Biochemist: The target is a DUF899 domain-containing protein from Mycobacteriaceae.

Target sequence: MWIDAIDAGCPSCTAAADLTFTEGDRKLLHGKGVTFACVSRAPYESIARYRDQHGWTFPWYSSRDGDFTYDFHVTLDPARAPIEYNYKSLDELHADGWTDDDLRGDWPGASVFLRHGDEVFHTYSAYARGLDHSAVGYPFLDLTPYGRQEPWEDSPAGWPQGGPVVGRPVGDCCEG

Starting binder: QEDKTLTLTQGDQTLTIILLADGRVYTIDRDGNPDPSLVTIIINIPLFDPDDPLYDPERQREAYRRHF

Computed backbone of the complex, before any changes:
Amino acid sequence: MWIDAIDAGCPSCTAAADLTFTEGDRKLLHGKGVTFACVSRAPYESIARYRDQHGWTFPWYSSRDGDFTYDFHVTLDPARAPIEYNYKSLDELHADGWTDDDLRGDWPGASVFLRHGDEVFHTYSAYARGLDHSAVGYPFLDLTPYGRQEPWEDSPAGWPQGGPVVGRPVGDCCEG
Amino acid sequence: QEDKTLTLTQGDQTLTIILLADGRVYTIDRDGNPDPSLVTIIINIPLFDPDDPLYDPERQREAYRRHF
């Protein structure tokens, strides 16, 4: 059962964090003047517990007392603000099959900020499947005969197939 | 649109982001100095407290499965 992971966060986001910002990637980025941090609305104590459970060491801030995740469109709450996600309006999201229940809660996204002198600029944001190219494993899967092995693709009988967290070999996973 | 200050916390450490009305963004470390990084990437990872009114693990799990 994934109770702790499901109750605390997004399993696909967890897999992406494992794949996207390893210690080696962080060293490369820092050497080029690039840093990164994660943000969640949860209180910092919850964030620290979740980070420790997964062995992550990168910076992770709480936005609980502020508006960051609303302002950058990764918290959806129609009681607070009109719905917008992945550059789509409510009507566009409904047309893409998003239900009203989907449109309440927190969703993954990344925002990029550039320093020039004493000024910093928001330059880019990516959401949802727009983040797929950040996961290093996907380009390697694209080289293989059956590609990413997503649920809608064909694979031979018995071949692993599913979303990002399904079909991963268990042998290098720390099950707890 | 007026300037807006956003505060992010990590224990007793803070990162302050200032959104200027002209679209510029400004980050300040704890000592009031500009963050020295040339580029900063901030990634939202959904993580909820069980007491959060938006927290509903079964709904969110199903929504993530439909869309990711």

Structural biologist: All structures and binding changes here are computational predictions, not observations.

Biochemist: Binder loop residue P36 only grazes target R115. Does the binder attach better after P36D?

Structural biologist: No, it is predicted to attach about as before, so the starting design remains the running best. Aspartate could pair with arginine, but finds no lasting partner here.

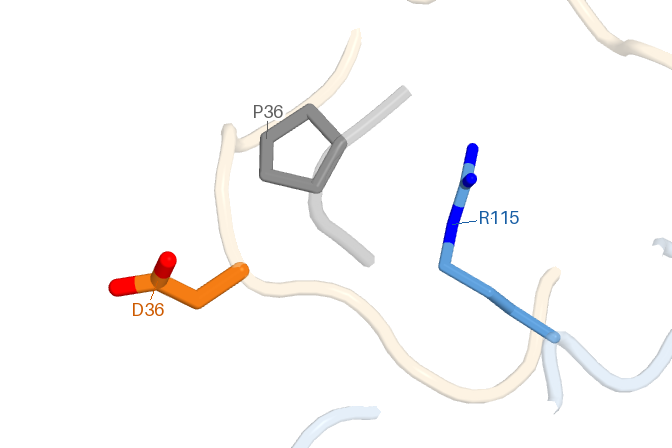
P36D near target R115, with the old side chain gray, the new one orange and target residues blue. The close-ups each come from a single predicted structure, whose polar contacts are dashed; the text counts only contacts that most of the models share.

Biochemist: Binder loop residue Y55 brushes target D7 and A8, and helix residue R61 brushes target I6. Is Y55W with R61F bad news?

Structural biologist: No, predicted binding is unchanged, and neither is kept. W55 makes no stable contact, while F61 meets target G9 and P11, apparently to little net benefit.

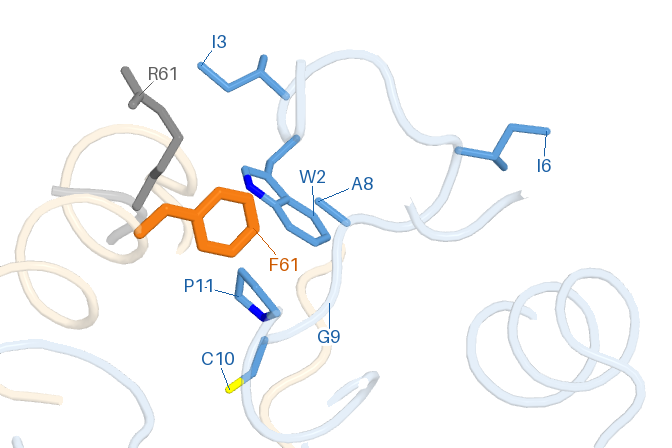
R61F with target I6, G9 and P11.

Biochemist: The binder's terminal F68 rests against target W107, P108 and A128. F68M: good idea or bad?

Structural biologist: Neither; predicted binding holds steady, so phenylalanine stays. Methionine trades target A128 for C10 and keeps the others, suggesting that a flexible hydrophobic chain can substitute for the ring.

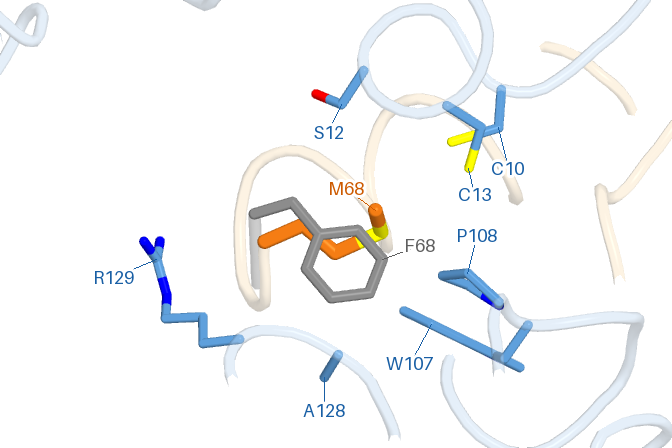
F68M with target C10, W107, P108 and A128.

Biochemist: In the binder's loops, R24 touches target F121 and forms a salt bridge with E119, while P46 nestles among target C10, C13, D106, W107 and P108. Does R24E with P46R improve attachment?

Structural biologist: No, the binder is predicted to attach less well, and both are discarded. It cannot be placed reliably, so the new contacts are unknown. Charge repulsion at target E119 or crowding at the proline's site could be responsible.

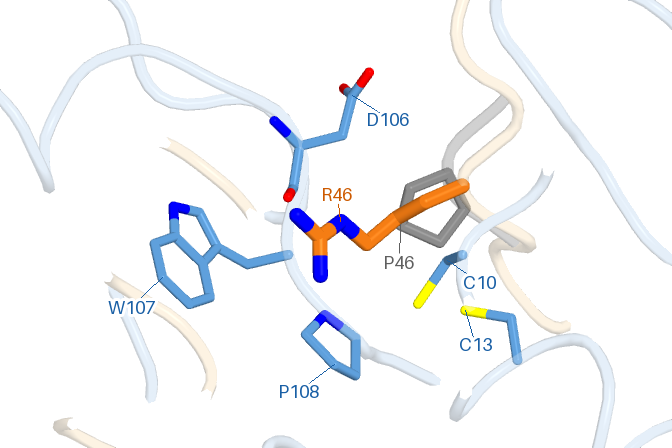
P46R with target C10, C13 and D106 to P108.

Biochemist: Binder loop residues D35 and S37 make backbone hydrogen bonds to target R115. S37 also touches target T35, and binder D49 touches target P43. Are D35P, S37L and D49A together bad news?

Structural biologist: No, they are neutral for predicted binding and not kept. P35 and A49 preserve their contacts, while L37 loses its bond but reaches target G33. Neither acidic side chain seems essential.

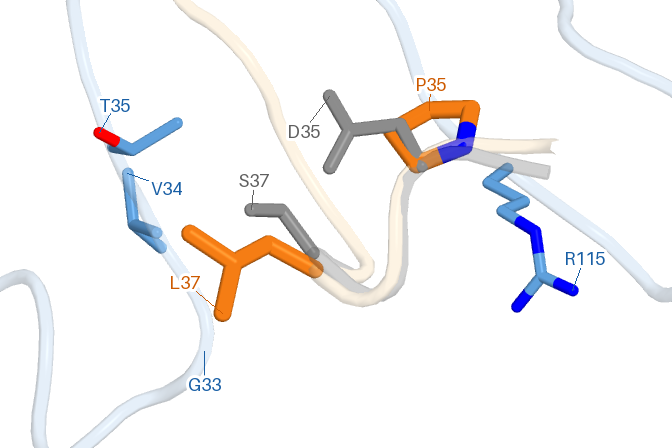
S37L and D35P with target G33, T35 and R115.

Biochemist: Binder strand residue L19 touches target F72. In the binder's helix, P57 skims target D7, and Y64 contacts target C10 and W107 and hydrogen-bonds to the D106 backbone. L19F, P57F and Y64F: good idea or bad?

Structural biologist: Neither; expected affinity holds, and the running best stands. F19 and F57 keep the same neighbours. F64 loses the hydrogen bond but adds target C13 and P108, perhaps an even exchange.

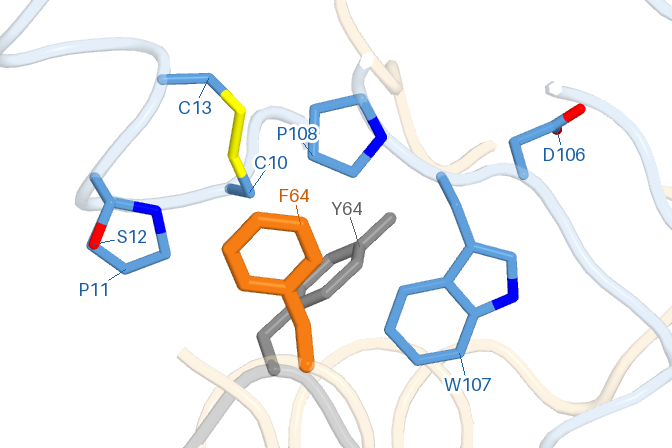
Y64F with target C10, C13 and D106 to P108.

Biochemist: On the binder's strands, Q10 touches target Y44 and Y61 and bonds to the W60 backbone. Binder I42 lies against target V39, F68 and F113, pairing backbones with S111. Does Q10A with I42Y attach better?

Structural biologist: No, about as before in the prediction, so neither carries forward. A10 loses the hydrogen bond, and Y42 adds target A37. A loss might be masking a gain.

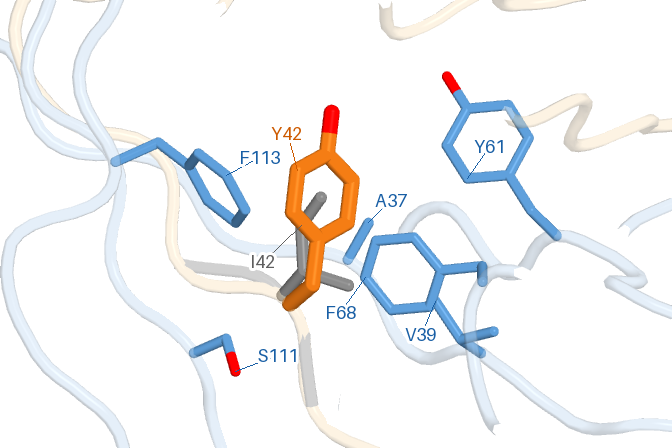
I42Y with target A37, V39, F68 and F113.

Biochemist: Binder P46 sits between the target's C10 region and D106 to P108. Binder helix residue Q60 touches target G105 and bonds to the D106 backbone. Is P46D with Q60M bad news?

Structural biologist: Yes, predicted binding suffers, and both are dropped. Again no dependable binding arrangement emerges. Both designs placing a charge at 46 fare worse, suggesting that compact, rigid proline suits this site, though each includes another replacement.

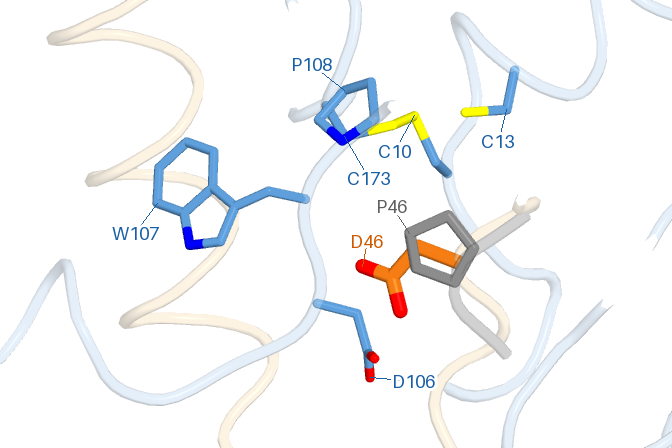
P46D with target C10, C13 and D106 to P108.

Biochemist: Binder D35 bonds to target R115 through its backbone. D35E: good idea or bad?

Structural biologist: Neither; modelled binding is level, and aspartate stays. The bond survives, as with proline, presumably because it needs no particular side chain.

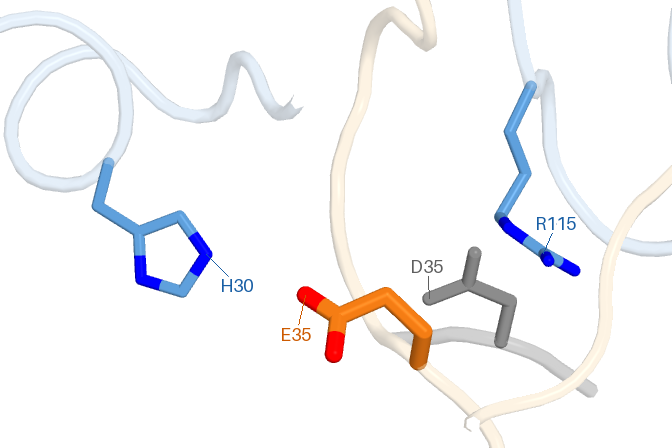
D35E with target H30 and R115.

Biochemist: Binder loop residue L38 touches target G33 and pairs backbones with G33 and R115. Binder helix residue R59 touches target D101 and R104, bonding to their backbones, and binder F68 meets target W107, P108 and A128. Do L38M, R59I and F68L improve attachment?

Structural biologist: No, predicted attachment is similar, and none is kept. M38 retains the backbone pairing, and L68 adds a backbone bond to target R129. I59 loses its hydrogen bonds but removes a positive charge near target R104, which may compensate.

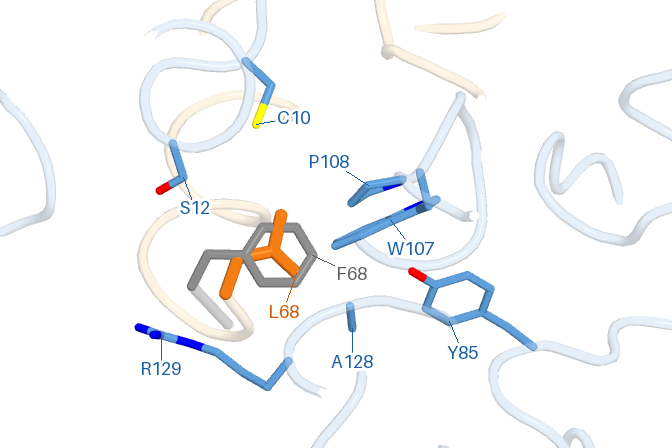
F68L with target W107, P108, A128 and R129.

Biochemist: Binder L8, on the first strand, contacts target V39, Y61, S63 and F68. Is L8F bad news?

Structural biologist: No, it is neutral in the prediction, so leucine stays. The ring exchanges target F68 for S62, apparently gaining nothing from its bulk.

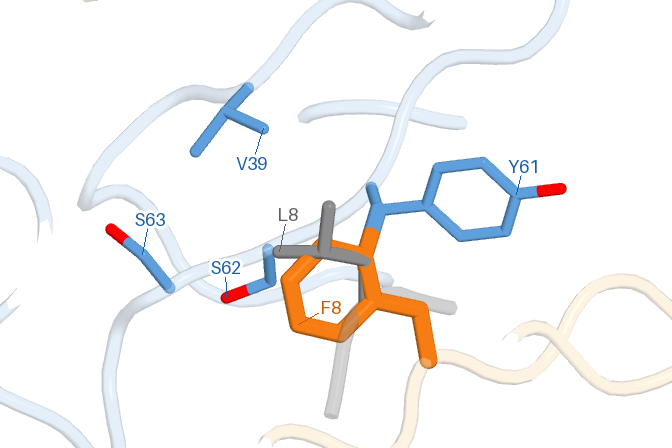
L8F with target V39, Y61, S62 and S63, the old binder overlaid on the new pose.

Biochemist: Back to binder I42, against target V39, F68 and F113. I42L: good idea or bad?

Structural biologist: Good idea: predicted affinity rises, making this the running best. Leucine keeps the same partners, and binder R24 even loses its salt bridge, so the contacts don't explain the gain. Different branching may fit this hydrophobic patch better.

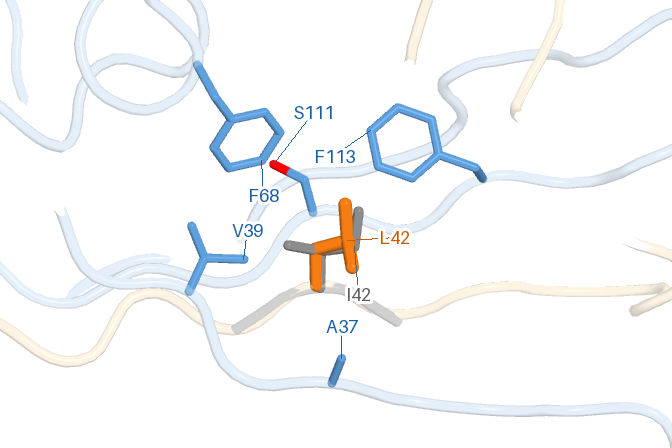
I42L with target V39, F68, S111 and F113.

Biochemist: Binder strand residue D29 has no lasting target contact. Binder T40 touches target T35 and pairs backbones with F113. Binder loop residue I45 touches target C38 and W60, with backbone bonds to V39 and S40. Do D29E, T40H and I45M improve attachment?

Structural biologist: Yes, the binder is predicted to attach better, and this becomes the running best. The backbone bonds persist. E29 still lacks a partner, H40 now leans against target F113, and M45 extends to target C13, A17 and W56. Fuller hydrophobic packing is a plausible reason, but no single replacement can be credited.

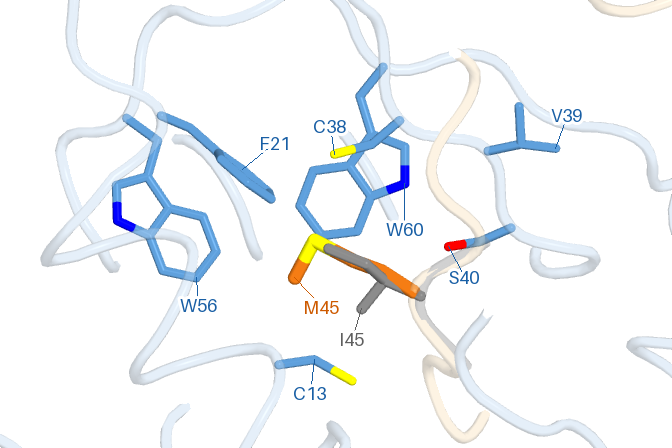
I45M with target C13, C38, W56 and W60.

Biochemist: In that design, binder loop residue L54 touches target D77 and R104. Is L54I bad news?

Structural biologist: No, computed binding is about the same, and leucine stays. Isoleucine swaps target R104 for G105; this polar surface seems indifferent to the branching.

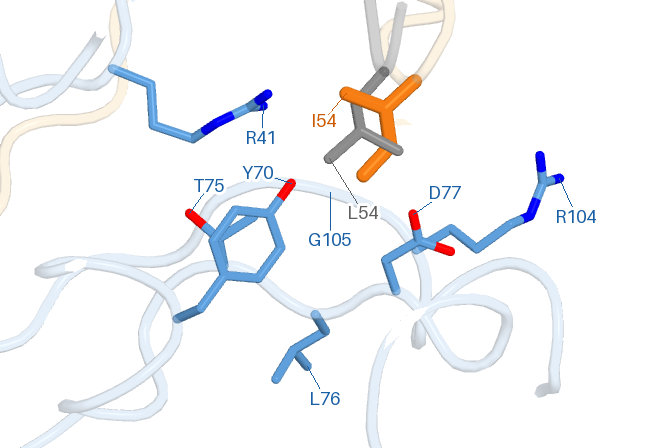
L54I with target D77, R104 and G105.

Biochemist: Binder L42 now contacts target F68 and F113. The binder's own F68 touches target P108 and A128, with a backbone bond to R129. L42Y with F68Y: good idea or bad?

Structural biologist: Good idea: expected affinity rises, giving a new running best. Y42 adds target A37 and V39. Y68 touches target W107 and hydrogen-bonds to Y85 and the A128 backbone, probably through its new hydroxyl. Tyrosine at 42 was neutral alongside Q10A, so Y68 may matter, but the backgrounds differ and neither replacement is isolated.

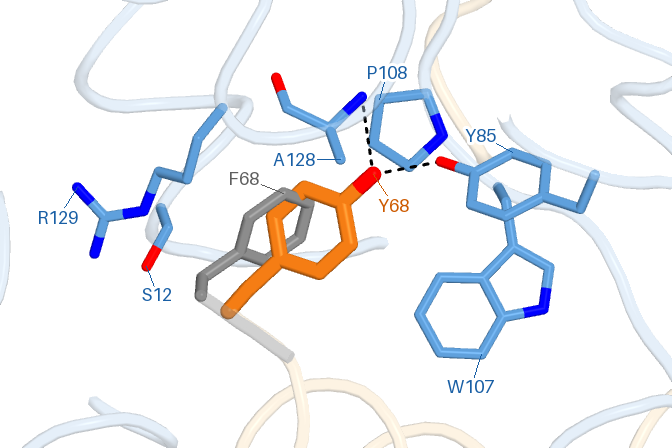
F68Y with target Y85, W107, P108 and A128.

Biochemist: Binder strand residue Y26 now lies among target F72, F113, V120, F121 and H122, pairing backbones with V120. Does Y26L attach better?

Structural biologist: No, it is predicted to attach less well, so tyrosine stays. Leucine merely brushes target D118 and V120, and the backbone pairing disappears. The broad ring probably holds this strand against the aromatic patch.

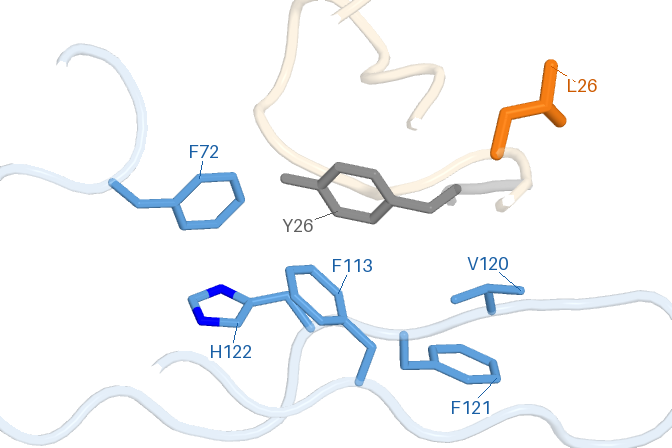
Y26L with target F72, F113 and V120 to H122.

Biochemist: Which design is best overall?

Structural biologist: The one carrying D29E, T40H, I42Y, I45M and F68Y. It is predicted to bind far better than the start, with a confidently modelled interface.

Its sequence: QEDKTLTLTQGDQTLTIILLADGRVYTIERDGNPDPSLVHIYINMPLFDPDDPLYDPERQREAYRRHY

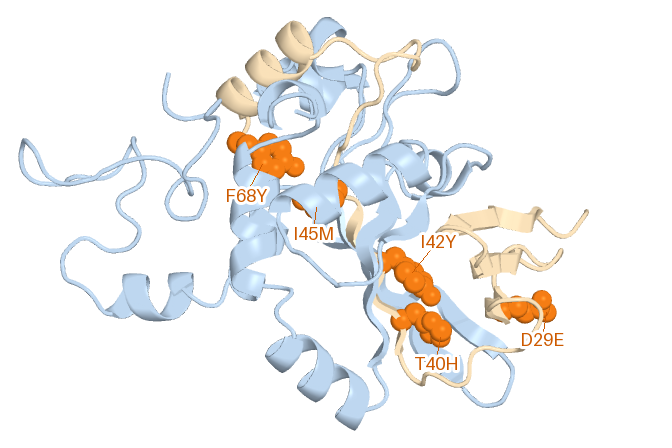
The final complex, with the target pale blue, the binder pale orange and the changed side chains as orange spheres.

Biochemist: What does this target want from a binder?

Structural biologist: The predictions favor a central segment, binder 38 to 45, whose backbone pairs with target G33 to V39 on one side and G109 to R115 on the other. Along it, they favor leucine or tyrosine at binder 42 against target F68 and F113. Histidine at 40 and a long hydrophobic methionine at 45, reaching target W56 and W60, come as part of a favorable combination.

Beyond that segment, they favor an aromatic ring at binder 26, proline at 46, and a hydrophobic residue at 68, possibly best as a tyrosine that can bond to target Y85. The replacements tried at binder 8, 35, 36 and 54 make little difference. The predictions argue against shrinking Y26 to leucine and, less certainly, against putting either charge at 46.